Designing a nanobody against a Dinghuibacter response regulator receiver domain

How does a binder cover a surface that is oily in the middle and polar at the edges? This site on the receiver domain of a Dinghuibacter response regulator sets helical leucines and phenylalanines beside acidic side chains and a loop with exposed backbone. Burying the oily groups is favorable, but any polar group buried with them needs a partner.

Target sequence: MKKVLVIDDEVDFCLLMKQFLQRKGYAVEIAHTLAEGLDKLQEYHPDLVFLDNNLPDGTGWEMAFSLMRLHPKLKINLISAFKNLMTPVDSQQVRVLEKPVSFSALEAYLY

Starting nanobody, the initial lead: DVQLQASGGGSVQAGGSLRLSCVASQNVFEGALVGWYRQVPGSQRERVALILEGYIFYAGSVEGRFTISRDNAKNSIYLQMNNLKPEDSAVYYCRALKDDDYWGQGTQVTVSS

Computed backbone of the complex, before any changes:
Amino acid sequence: MKKVLVIDDEVDFCLLMKQFLQRKGYAVEIAHTLAEGLDKLQEYHPDLVFLDNNLPDGTGWEMAFSLMRLHPKLKINLISAFKNLMTPVDSQQVRVLEKPVSFSALEAYLY
Amino acid sequence: DVQLQASGGGSVQAGGSLRLSCVASQNVFEGALVGWYRQVPGSQRERVALILEGYIFYAGSVEGRFTISRDNAKNSIYLQMNNLKPEDSAVYYCRALKDDDYWGQGTQVTVSS
Repeated sequence: MKKVLVIDDEVDFCLLMKQFLQRKGYAVEIAHTLAEGLDKLQEYHPDLVFLDNNLPDGTGWEMAFSLMRLHPKLKINLISAFKNLMTPVDSQQVRVLEKPVSFSALEAYLY
Repeated sequence: DVQLQASGGGSVQAGGSLRLSCVASQNVFEGALVGWYRQVPGSQRERVALILEGYIFYAGSVEGRFTISRDNAKNSIYLQMNNLKPEDSAVYYCRALKDDDYWGQGTQVTVSS
């Protein structure tokens, strides 16, 4: 079973996103801060991370750079209000979803 | 200026039913995370039911008894509340979250034993 970690501080969205992902056959863990996300990433070993850019303790962009170097097989879907703010990395590892996130659009970002 | 107007509250005996409605002055429910929340004085507001694109969450205390629904053509969301219990007594608020976060003013539900 593929494992997903969702890092987003909007609790109500995370509840619905978990249901969506579970119906697609994923195991799902949720974190609401970057720090909690890092802890769960090390313990849970997810195949895919959905990472919100705006979090209480930092930005998802900065964490995404670190994750790419440390976990080269990890797929990262970064959630941002600024789609045209280009990723600084031209890579298949990181993709950007524009807010507001729709579940129909999320299907394109799954395996 | 967007306004959410919640209605349908009232007093019922335990075991009874109520249907809450929330009407928006503009099209804010389509594509939004929408929900019903409730609050008892002195407590934090709790989520009751949420819906986004057909994916629905219910609080465990109401699952099987409450049903959330949305009618985008009428700019409305609903909460059908069956088999009501005194513990369901609260002010119920509707919410729409998309680009902005909109809240209704609430409607009182009182369930007597």

All structures and binding effects here are computed predictions, and none is measured. Numbering runs sequentially along each chain, without an antibody numbering scheme. Every mutation is made in the nanobody, starting from the current lead.

Q: Leu52 in CDR2 rests against target Phe13 and Phe103. Does Leu52 to Ile cost any predicted binding?

A: Yes, and the model finds no reliable way to dock the mutant. Isoleucine is equally oily but branches nearer the backbone, so shape is the likely problem.

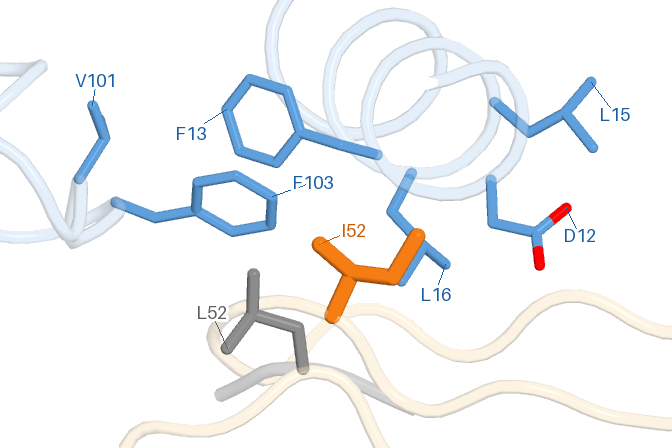
Leu52 to Ile overlaid near target Phe13 and Phe103, with the old side chain gray, the new orange and target residues blue. Only one of the repeated predictions is pictured each time, with dashes for its possible hydrogen bonds; the text counts only contacts that most of the models share.

Q: In CDR2, Glu53 lies against target Ser102 and Phe103 and hydrogen bonds to the backbone of Phe103 and Ser104, while Ile56 bonds through its backbone to target Gln19. Lys98 in CDR3 grazes target Pro100. Is a mutant with Glu53 to Gly, Ile56 to Val and Lys98 to Arg predicted to bind worse than the current lead?

A: Yes, worse, with no dependable pose. Losing the glutamate's hydrogen bonds is a plausible cause, though the three mutations cannot be separated.

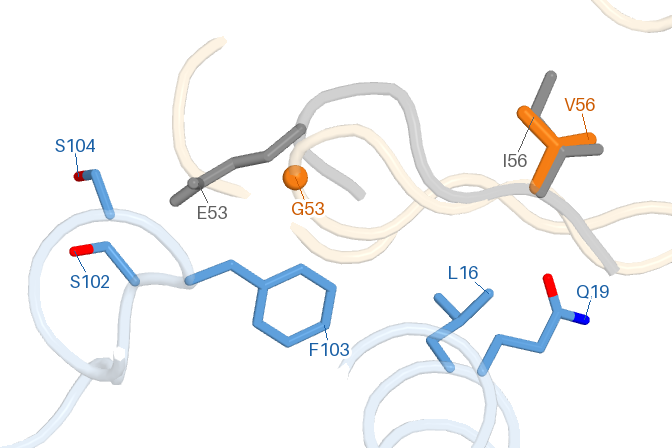
Glu53 to Gly and Ile56 to Val overlaid near target Gln19, Phe103 and Ser104.

Q: Arg95 in CDR3 forms salt bridges with target Glu10 and Asp12. Tighter or looser predicted binding after Arg95 to Ile?

A: Looser, and the docking becomes uncertain. Isoleucine cannot pair with either carboxylate, which suggests that this acidic patch needs a positive partner.

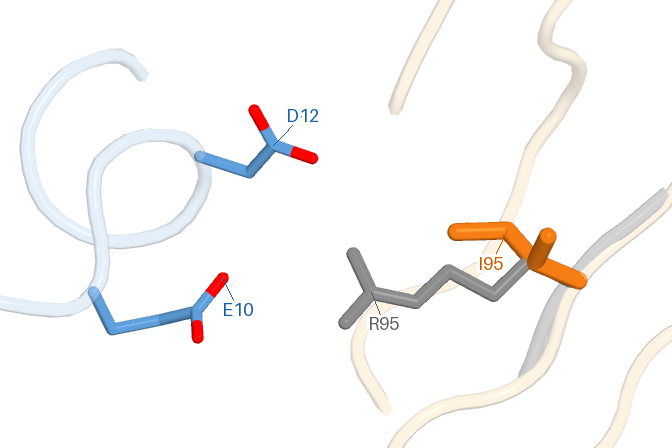
Arg95 to Ile overlaid near target Glu10 and Asp12.

Q: In CDR2, Leu50 touches target Asp12 and Leu16, Tyr55 spans target Gln19, Phe20, Arg23 and Phe103, and Ile56 bonds to Gln19. Do Leu50 to Arg, Tyr55 to Arg and Ile56 to Val cost any predicted binding?

A: Yes, binding is expected to fall, and no convincing complex emerges. The two new charges would face largely oily surface, one close to target Arg23, and either might be responsible.

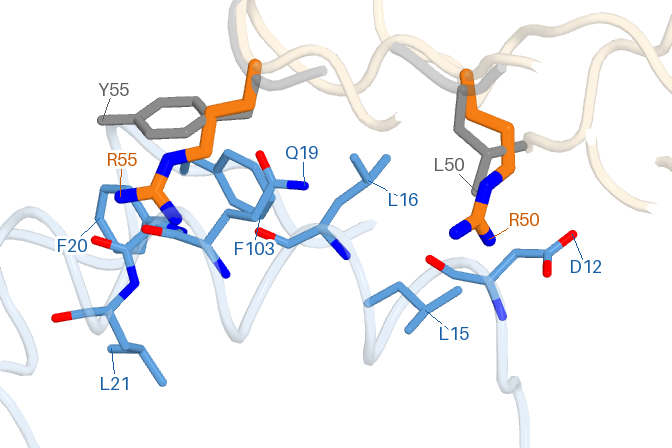
Tyr55 to Arg and Leu50 to Arg overlaid near target Leu16, Phe20 and Phe103.

Q: Leu50, Leu52 and Glu53 form a strip running from target Asp12 to Ser104. Is the mutant with Leu50 to Lys, Leu52 to Val and Glu53 to Met a worse binder in the model?

A: Yes, and its placement is unresolved. It puts charge by target Leu16, shortens an oily contact and removes a carboxylate, so there are several suspects.

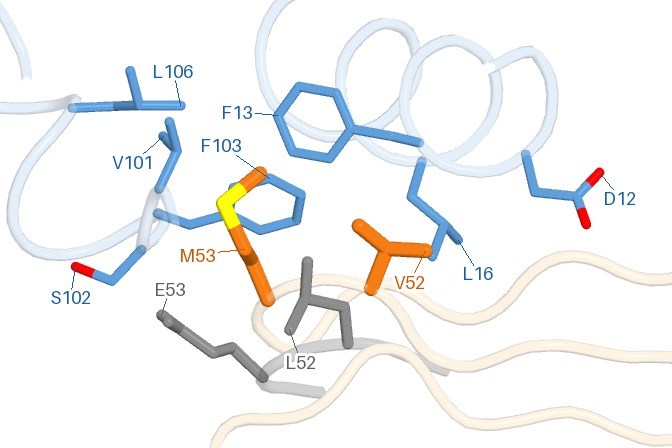
Glu53 to Met and Leu52 to Val overlaid near target Phe13, Ser102 and Phe103.

Q: Leu52 meets target Phe13 and Phe103, and Phe57 in CDR2 meets target Leu15. Tighter or looser computed binding after Leu52 to Gly and Phe57 to Ile?

A: Looser, without a trustworthy pose. Glycine could leave a cavity and make the loop floppier, but this pair says little about either mutation alone.

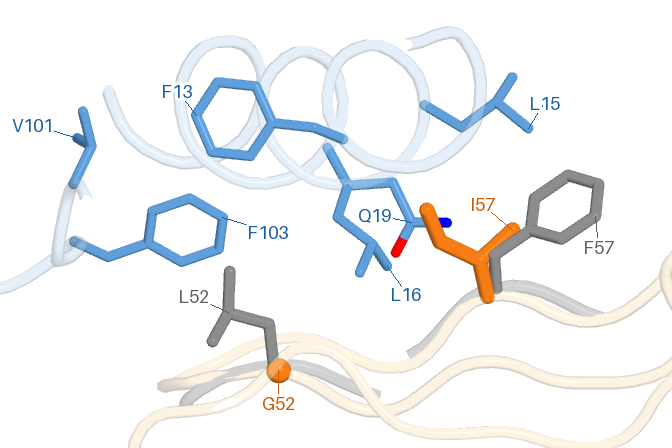
Phe57 to Ile and Leu52 to Gly overlaid near target Phe13, Leu15 and Phe103.

Q: Leu33 in CDR1 nestles against target Asp12, Phe13 and Leu16, Ile56 bonds to target Gln19, and Leu97 in CDR3 touches target Glu10. Do Leu33 to Met, Ile56 to Tyr and Leu97 to Met cost any predicted binding?

A: Yes, and the model cannot settle on a complex. Flexible methionines may fit less snugly than the leucines, although the tyrosine could also be at fault.

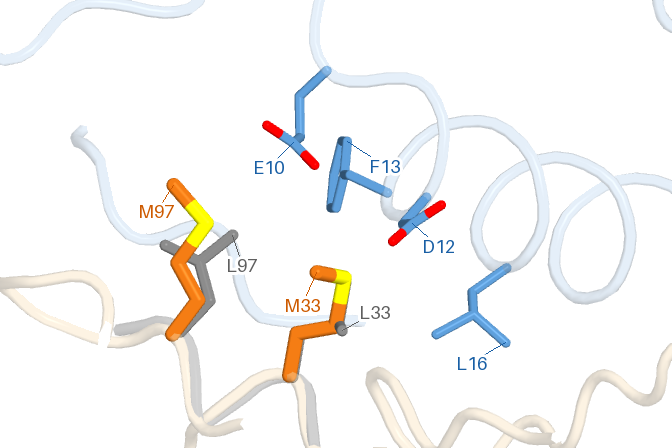
Leu33 to Met and Leu97 to Met overlaid near target Glu10, Phe13 and Leu16.

Q: Glu53 holds the target backbone at Phe103 and Ser104, and Tyr55 reaches across target Phe20 to Arg23. Is the mutant with Glu53 to Asp and Tyr55 to Phe predicted to bind worse?

A: Yes, with a doubtful pose. Aspartate keeps the charge with less reach, and phenylalanine keeps the ring without its hydroxyl. Either loss could matter.

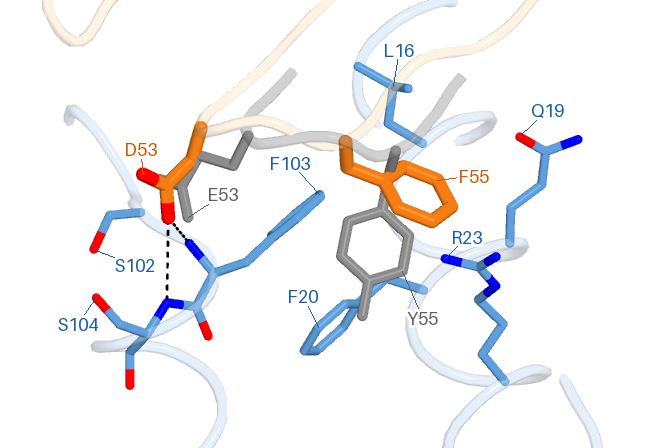
Tyr55 to Phe and Glu53 to Asp near target Phe20, Arg23, Phe103 and Ser104.

Q: Leu33 sits among target Asp12, Phe13 and Leu16. Tighter or looser predicted binding after Leu33 to Trp?

A: Looser, and no clear binding arrangement is found. The indole ring is probably too large for this central space.

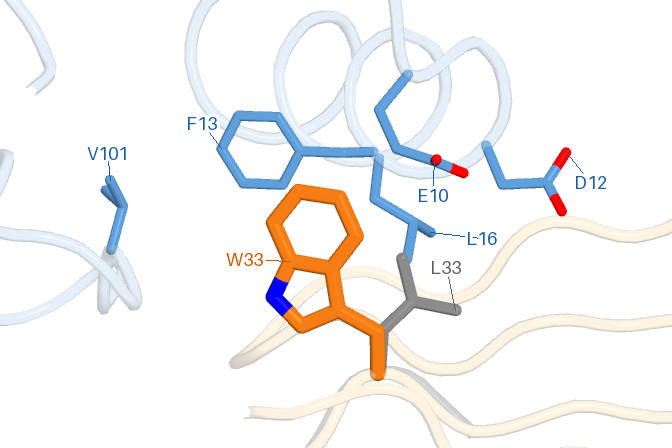
Leu33 to Trp overlaid near target Asp12, Phe13 and Leu16.

Q: Glu53 bonds to the target backbone at Phe103 and Ser104. Does Glu53 to Asp alone cost any predicted binding?

A: No, it comes out about level, and the current lead stays. However, the nanobody docks differently, with Asp53 hydrogen bonding to target Ser66 and forming a salt bridge with target Arg69. The tie is therefore no evidence that aspartate can do the glutamate's job at the original site.

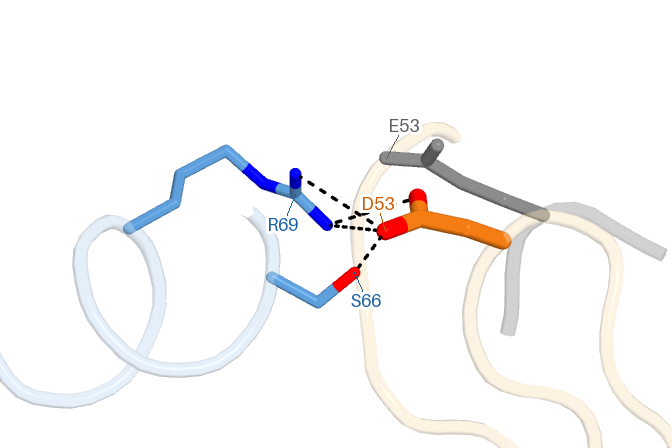
Glu53 to Asp near target Ser66 and Arg69, with the old binder laid onto the new pose.

Q: Leu33, Leu50 and Leu52 together cover target Asp12, Phe13, Leu16 and Phe103. Is the mutant with Leu33 to Met, Leu50 to Ala and Leu52 to Phe worse in predicted binding?

A: Yes, and it lacks a credible pose. All three remain nonpolar, which suggests that oiliness is insufficient unless the shapes match.

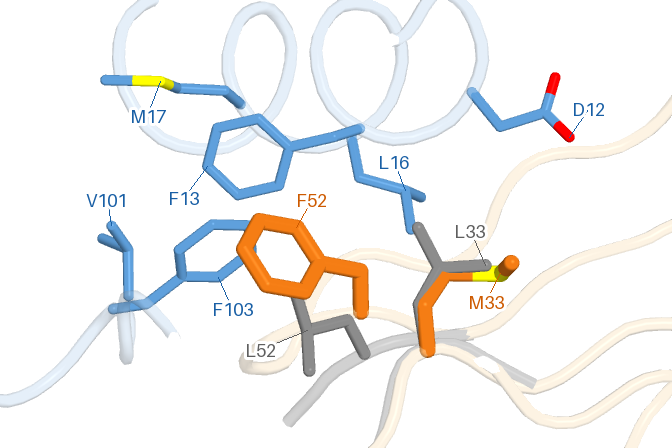
Leu33 to Met and Leu52 to Phe overlaid near target Phe13, Leu16 and Phe103.

Q: Glu53 reaches past target Ser102 to the backbone of Phe103 and Ser104. Tighter or looser modelled binding after Glu53 to Thr?

A: Looser, with no firm placement. Threonine can hydrogen bond, but it is short and neutral. Together with the aspartate result, this suggests that the site needs glutamate's reach.

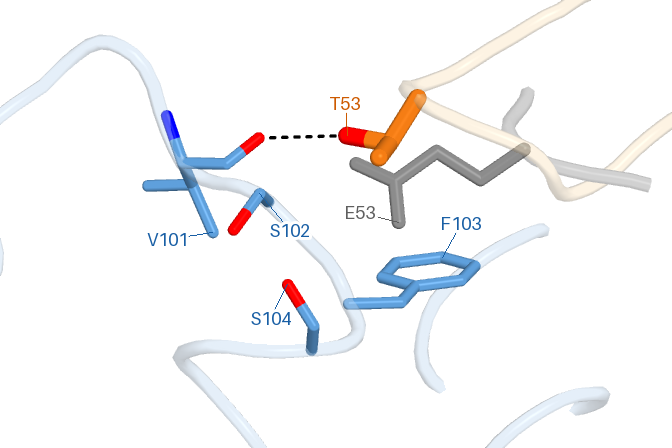
Glu53 to Thr near target Ser102, Phe103 and Ser104.

Q: Leu52 contacts target Phe13 and Phe103, while Asp99 in CDR3 only brushes target Pro100. Do Leu52 to Lys and Asp99 to Tyr cost any predicted binding?

A: No, binding is predicted to improve, and this mutant becomes the current lead. Lys52 gives up Phe13, stays against Phe103 and hydrogen bonds to the backbone of target Val101. Tyr99 settles against Pro100. Lysine offers an oily stem with a polar tip, which Ile, Val, Gly and Phe lack, and aromatic rings stack well on proline. Either mutation or both may account for the gain.

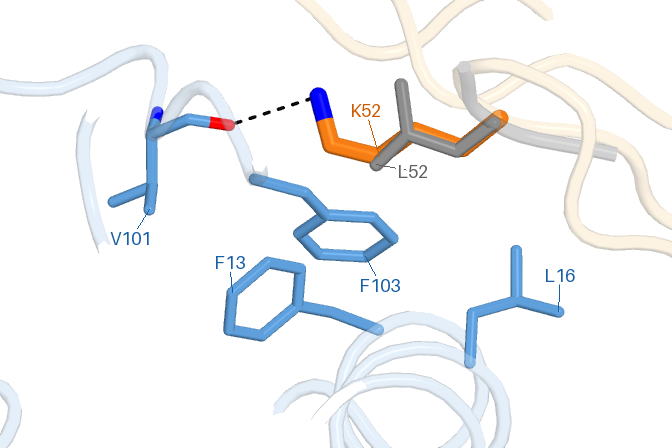
Leu52 to Lys near target Phe13, Val101 and Phe103.

Q: Tyr55 lies across target Gln19, Phe20, Arg23 and Phe103. Is the Tyr55 to Val mutant predicted to bind worse than the current lead?

A: No, it is far better in the model and takes over as the current lead. Val55 keeps Phe20 and Phe103, drops Gln19 and Arg23, and picks up target Leu16. A compact nonpolar group probably seats in this hollow better than the bulkier Tyr, Phe or Arg.

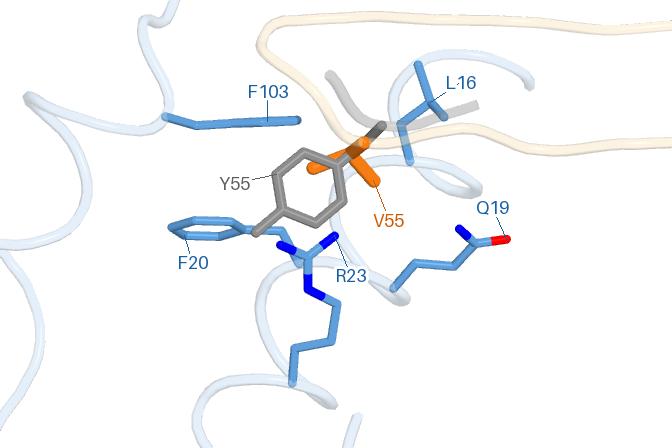
Tyr55 to Val near target Leu16, Phe20 and Phe103.

Q: Leu50 touches target Asp12 and Leu16, Phe57 touches target Leu15, and Asp101 in CDR3 has no lasting target contact. Tighter or looser predicted binding after Leu50 to Ile, Phe57 to Ile and Asp101 to Gln?

A: Tighter, and all three are carried forward. Ile50 keeps the same partners, Ile57 adds Leu16 to Leu15, and Gln101 stays clear of the target. Elsewhere, Val55 gains target Gln19 and framework Arg47 loses target Leu15. Closer packing around Leu16 may explain the gain, though no mutation is isolated. Phe57 to Ile fared poorly alongside Leu52 to Gly, so a losing mutant need not condemn each of its parts.

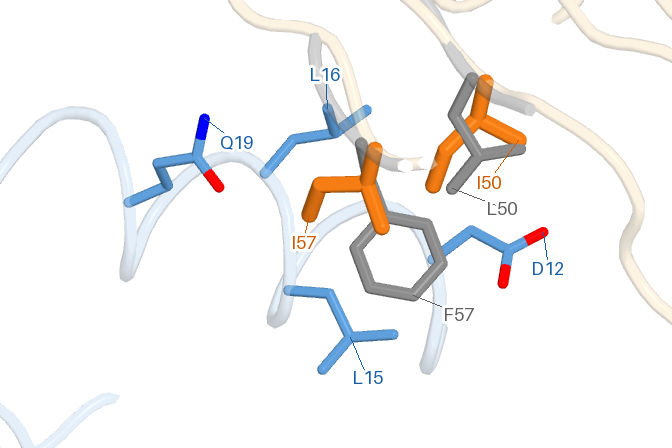
Phe57 to Ile and Leu50 to Ile near target Asp12, Leu15 and Leu16.

Q: Gly54 in CDR2 skims target Arg23, and Leu97 rests on target Glu10. Do Gly54 to Glu and Leu97 to Lys cost any predicted binding?

A: No, predicted binding holds, and the current lead stays. Glu54 meets target Phe20 and Ile57 gains target Gln19, while Lys97 only grazes Glu10. Neither new charge forms a salt bridge, perhaps because both remain exposed to water.

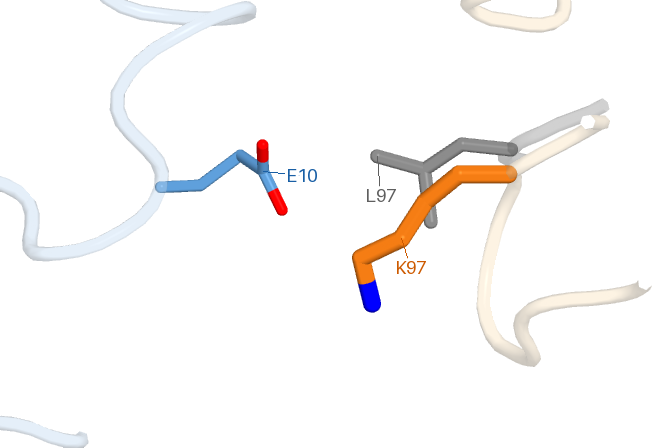
Leu97 to Lys near target Glu10.

Q: Asp100 in CDR3 makes no persistent contact with the target. Is the Asp100 to Asn mutant predicted to bind worse?

A: No, they are comparable, so the mutation is not kept. Asn100 also has no steady partner, and charge here seems to matter little.

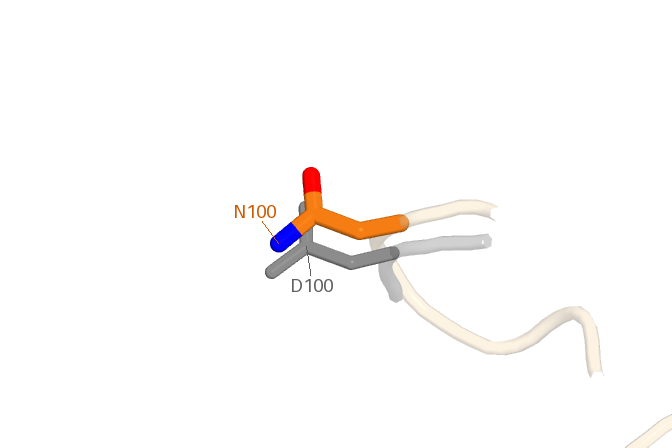
Asp100 to Asn, with no target residue close enough to draw.

Q: Val28 in CDR1 and Asp100 have no steady target contacts, and Gly54 skims target Arg23. Tighter or looser predicted binding after Val28 to Ile, Gly54 to Glu and Asp100 to Asn?

A: Neither, really, and the current lead stands. Ile28 and Asn100 remain unengaged. Glu54 touches target Phe20, Ile57 adds target Gln19, and Lys98 leans on target Pro100, but these extra contacts bring no clear benefit.

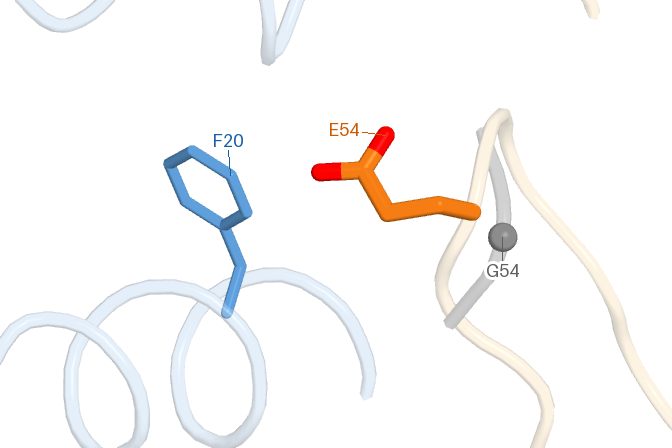
Gly54 to Glu near target Phe20.

Q: Leu97 contacts target Glu10, while Asp100 has no regular partner. Do Leu97 to Lys and Asp100 to Asn cost any predicted binding?

A: No, it is about unchanged, and neither is kept. Lys97 again only brushes Glu10, Asn100 stays free, and Lys98 rests on target Pro100. Placing a positive charge near an acid evidently does not guarantee a pairing.

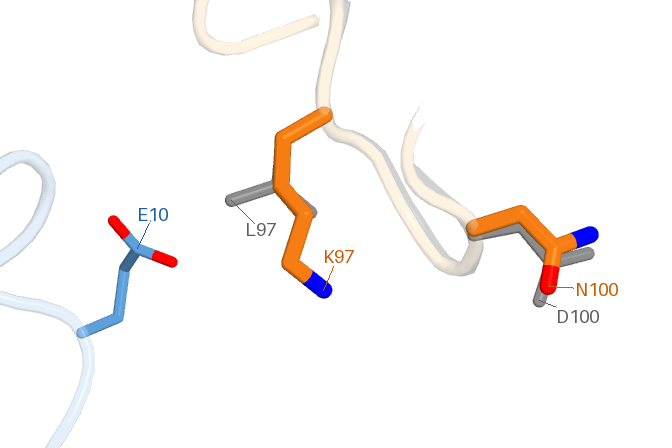
Leu97 to Lys and Asp100 to Asn, with target Glu10.

The best design overall carries Leu50 to Ile, Leu52 to Lys, Tyr55 to Val, Phe57 to Ile, Asp99 to Tyr and Asp101 to Gln. It is predicted to bind far better than the starting nanobody, with a confidently modelled interface.

Final sequence: DVQLQASGGGSVQAGGSLRLSCVASQNVFEGALVGWYRQVPGSQRERVAIIKEGVIIYAGSVEGRFTISRDNAKNSIYLQMNNLKPEDSAVYYCRALKYDQYWGQGTQVTVSS

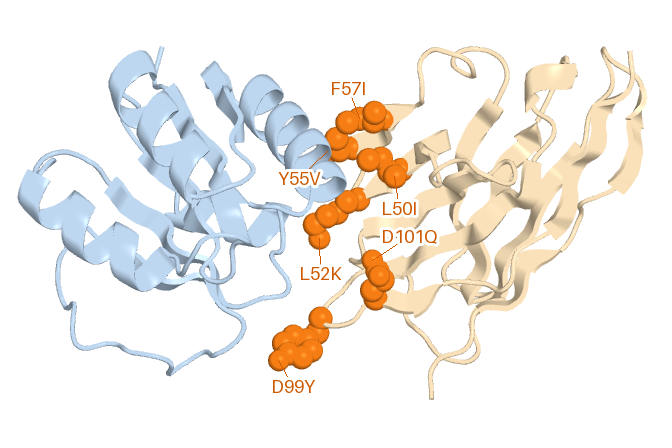
The whole final complex, with the target pale blue, the nanobody pale orange and the mutated side chains as orange spheres.

For this target, the predictions favor compact aliphatic side chains over the helical patch of Phe13, Leu15, Leu16, Phe20 and Phe103. The nanobody supplies Leu33, Ile50, Val55 and Ile57, all touching target Leu16, with valine at 55 the clearest single gain.

Around that core, they favor polar groups that reach a partner. Nanobody Arg95 pairs with target Glu10 and Asp12, and framework Tyr37 and Arg47, never varied, also hold Asp12. Nanobody Lys52 and Glu53 bond to the target backbone at Val101, Phe103 and Ser104, while the backbone of Ile56 bonds to target Gln19.

The predictions argue against tryptophan at nanobody position 33, isoleucine at 52, shortening Glu53 and removing the charge of Arg95. Charges at 50 and 55 also look unpromising, though they were tried only in combinations. The substitutions tried at 28, 54 and 100, and lysine at 97, make little predicted difference.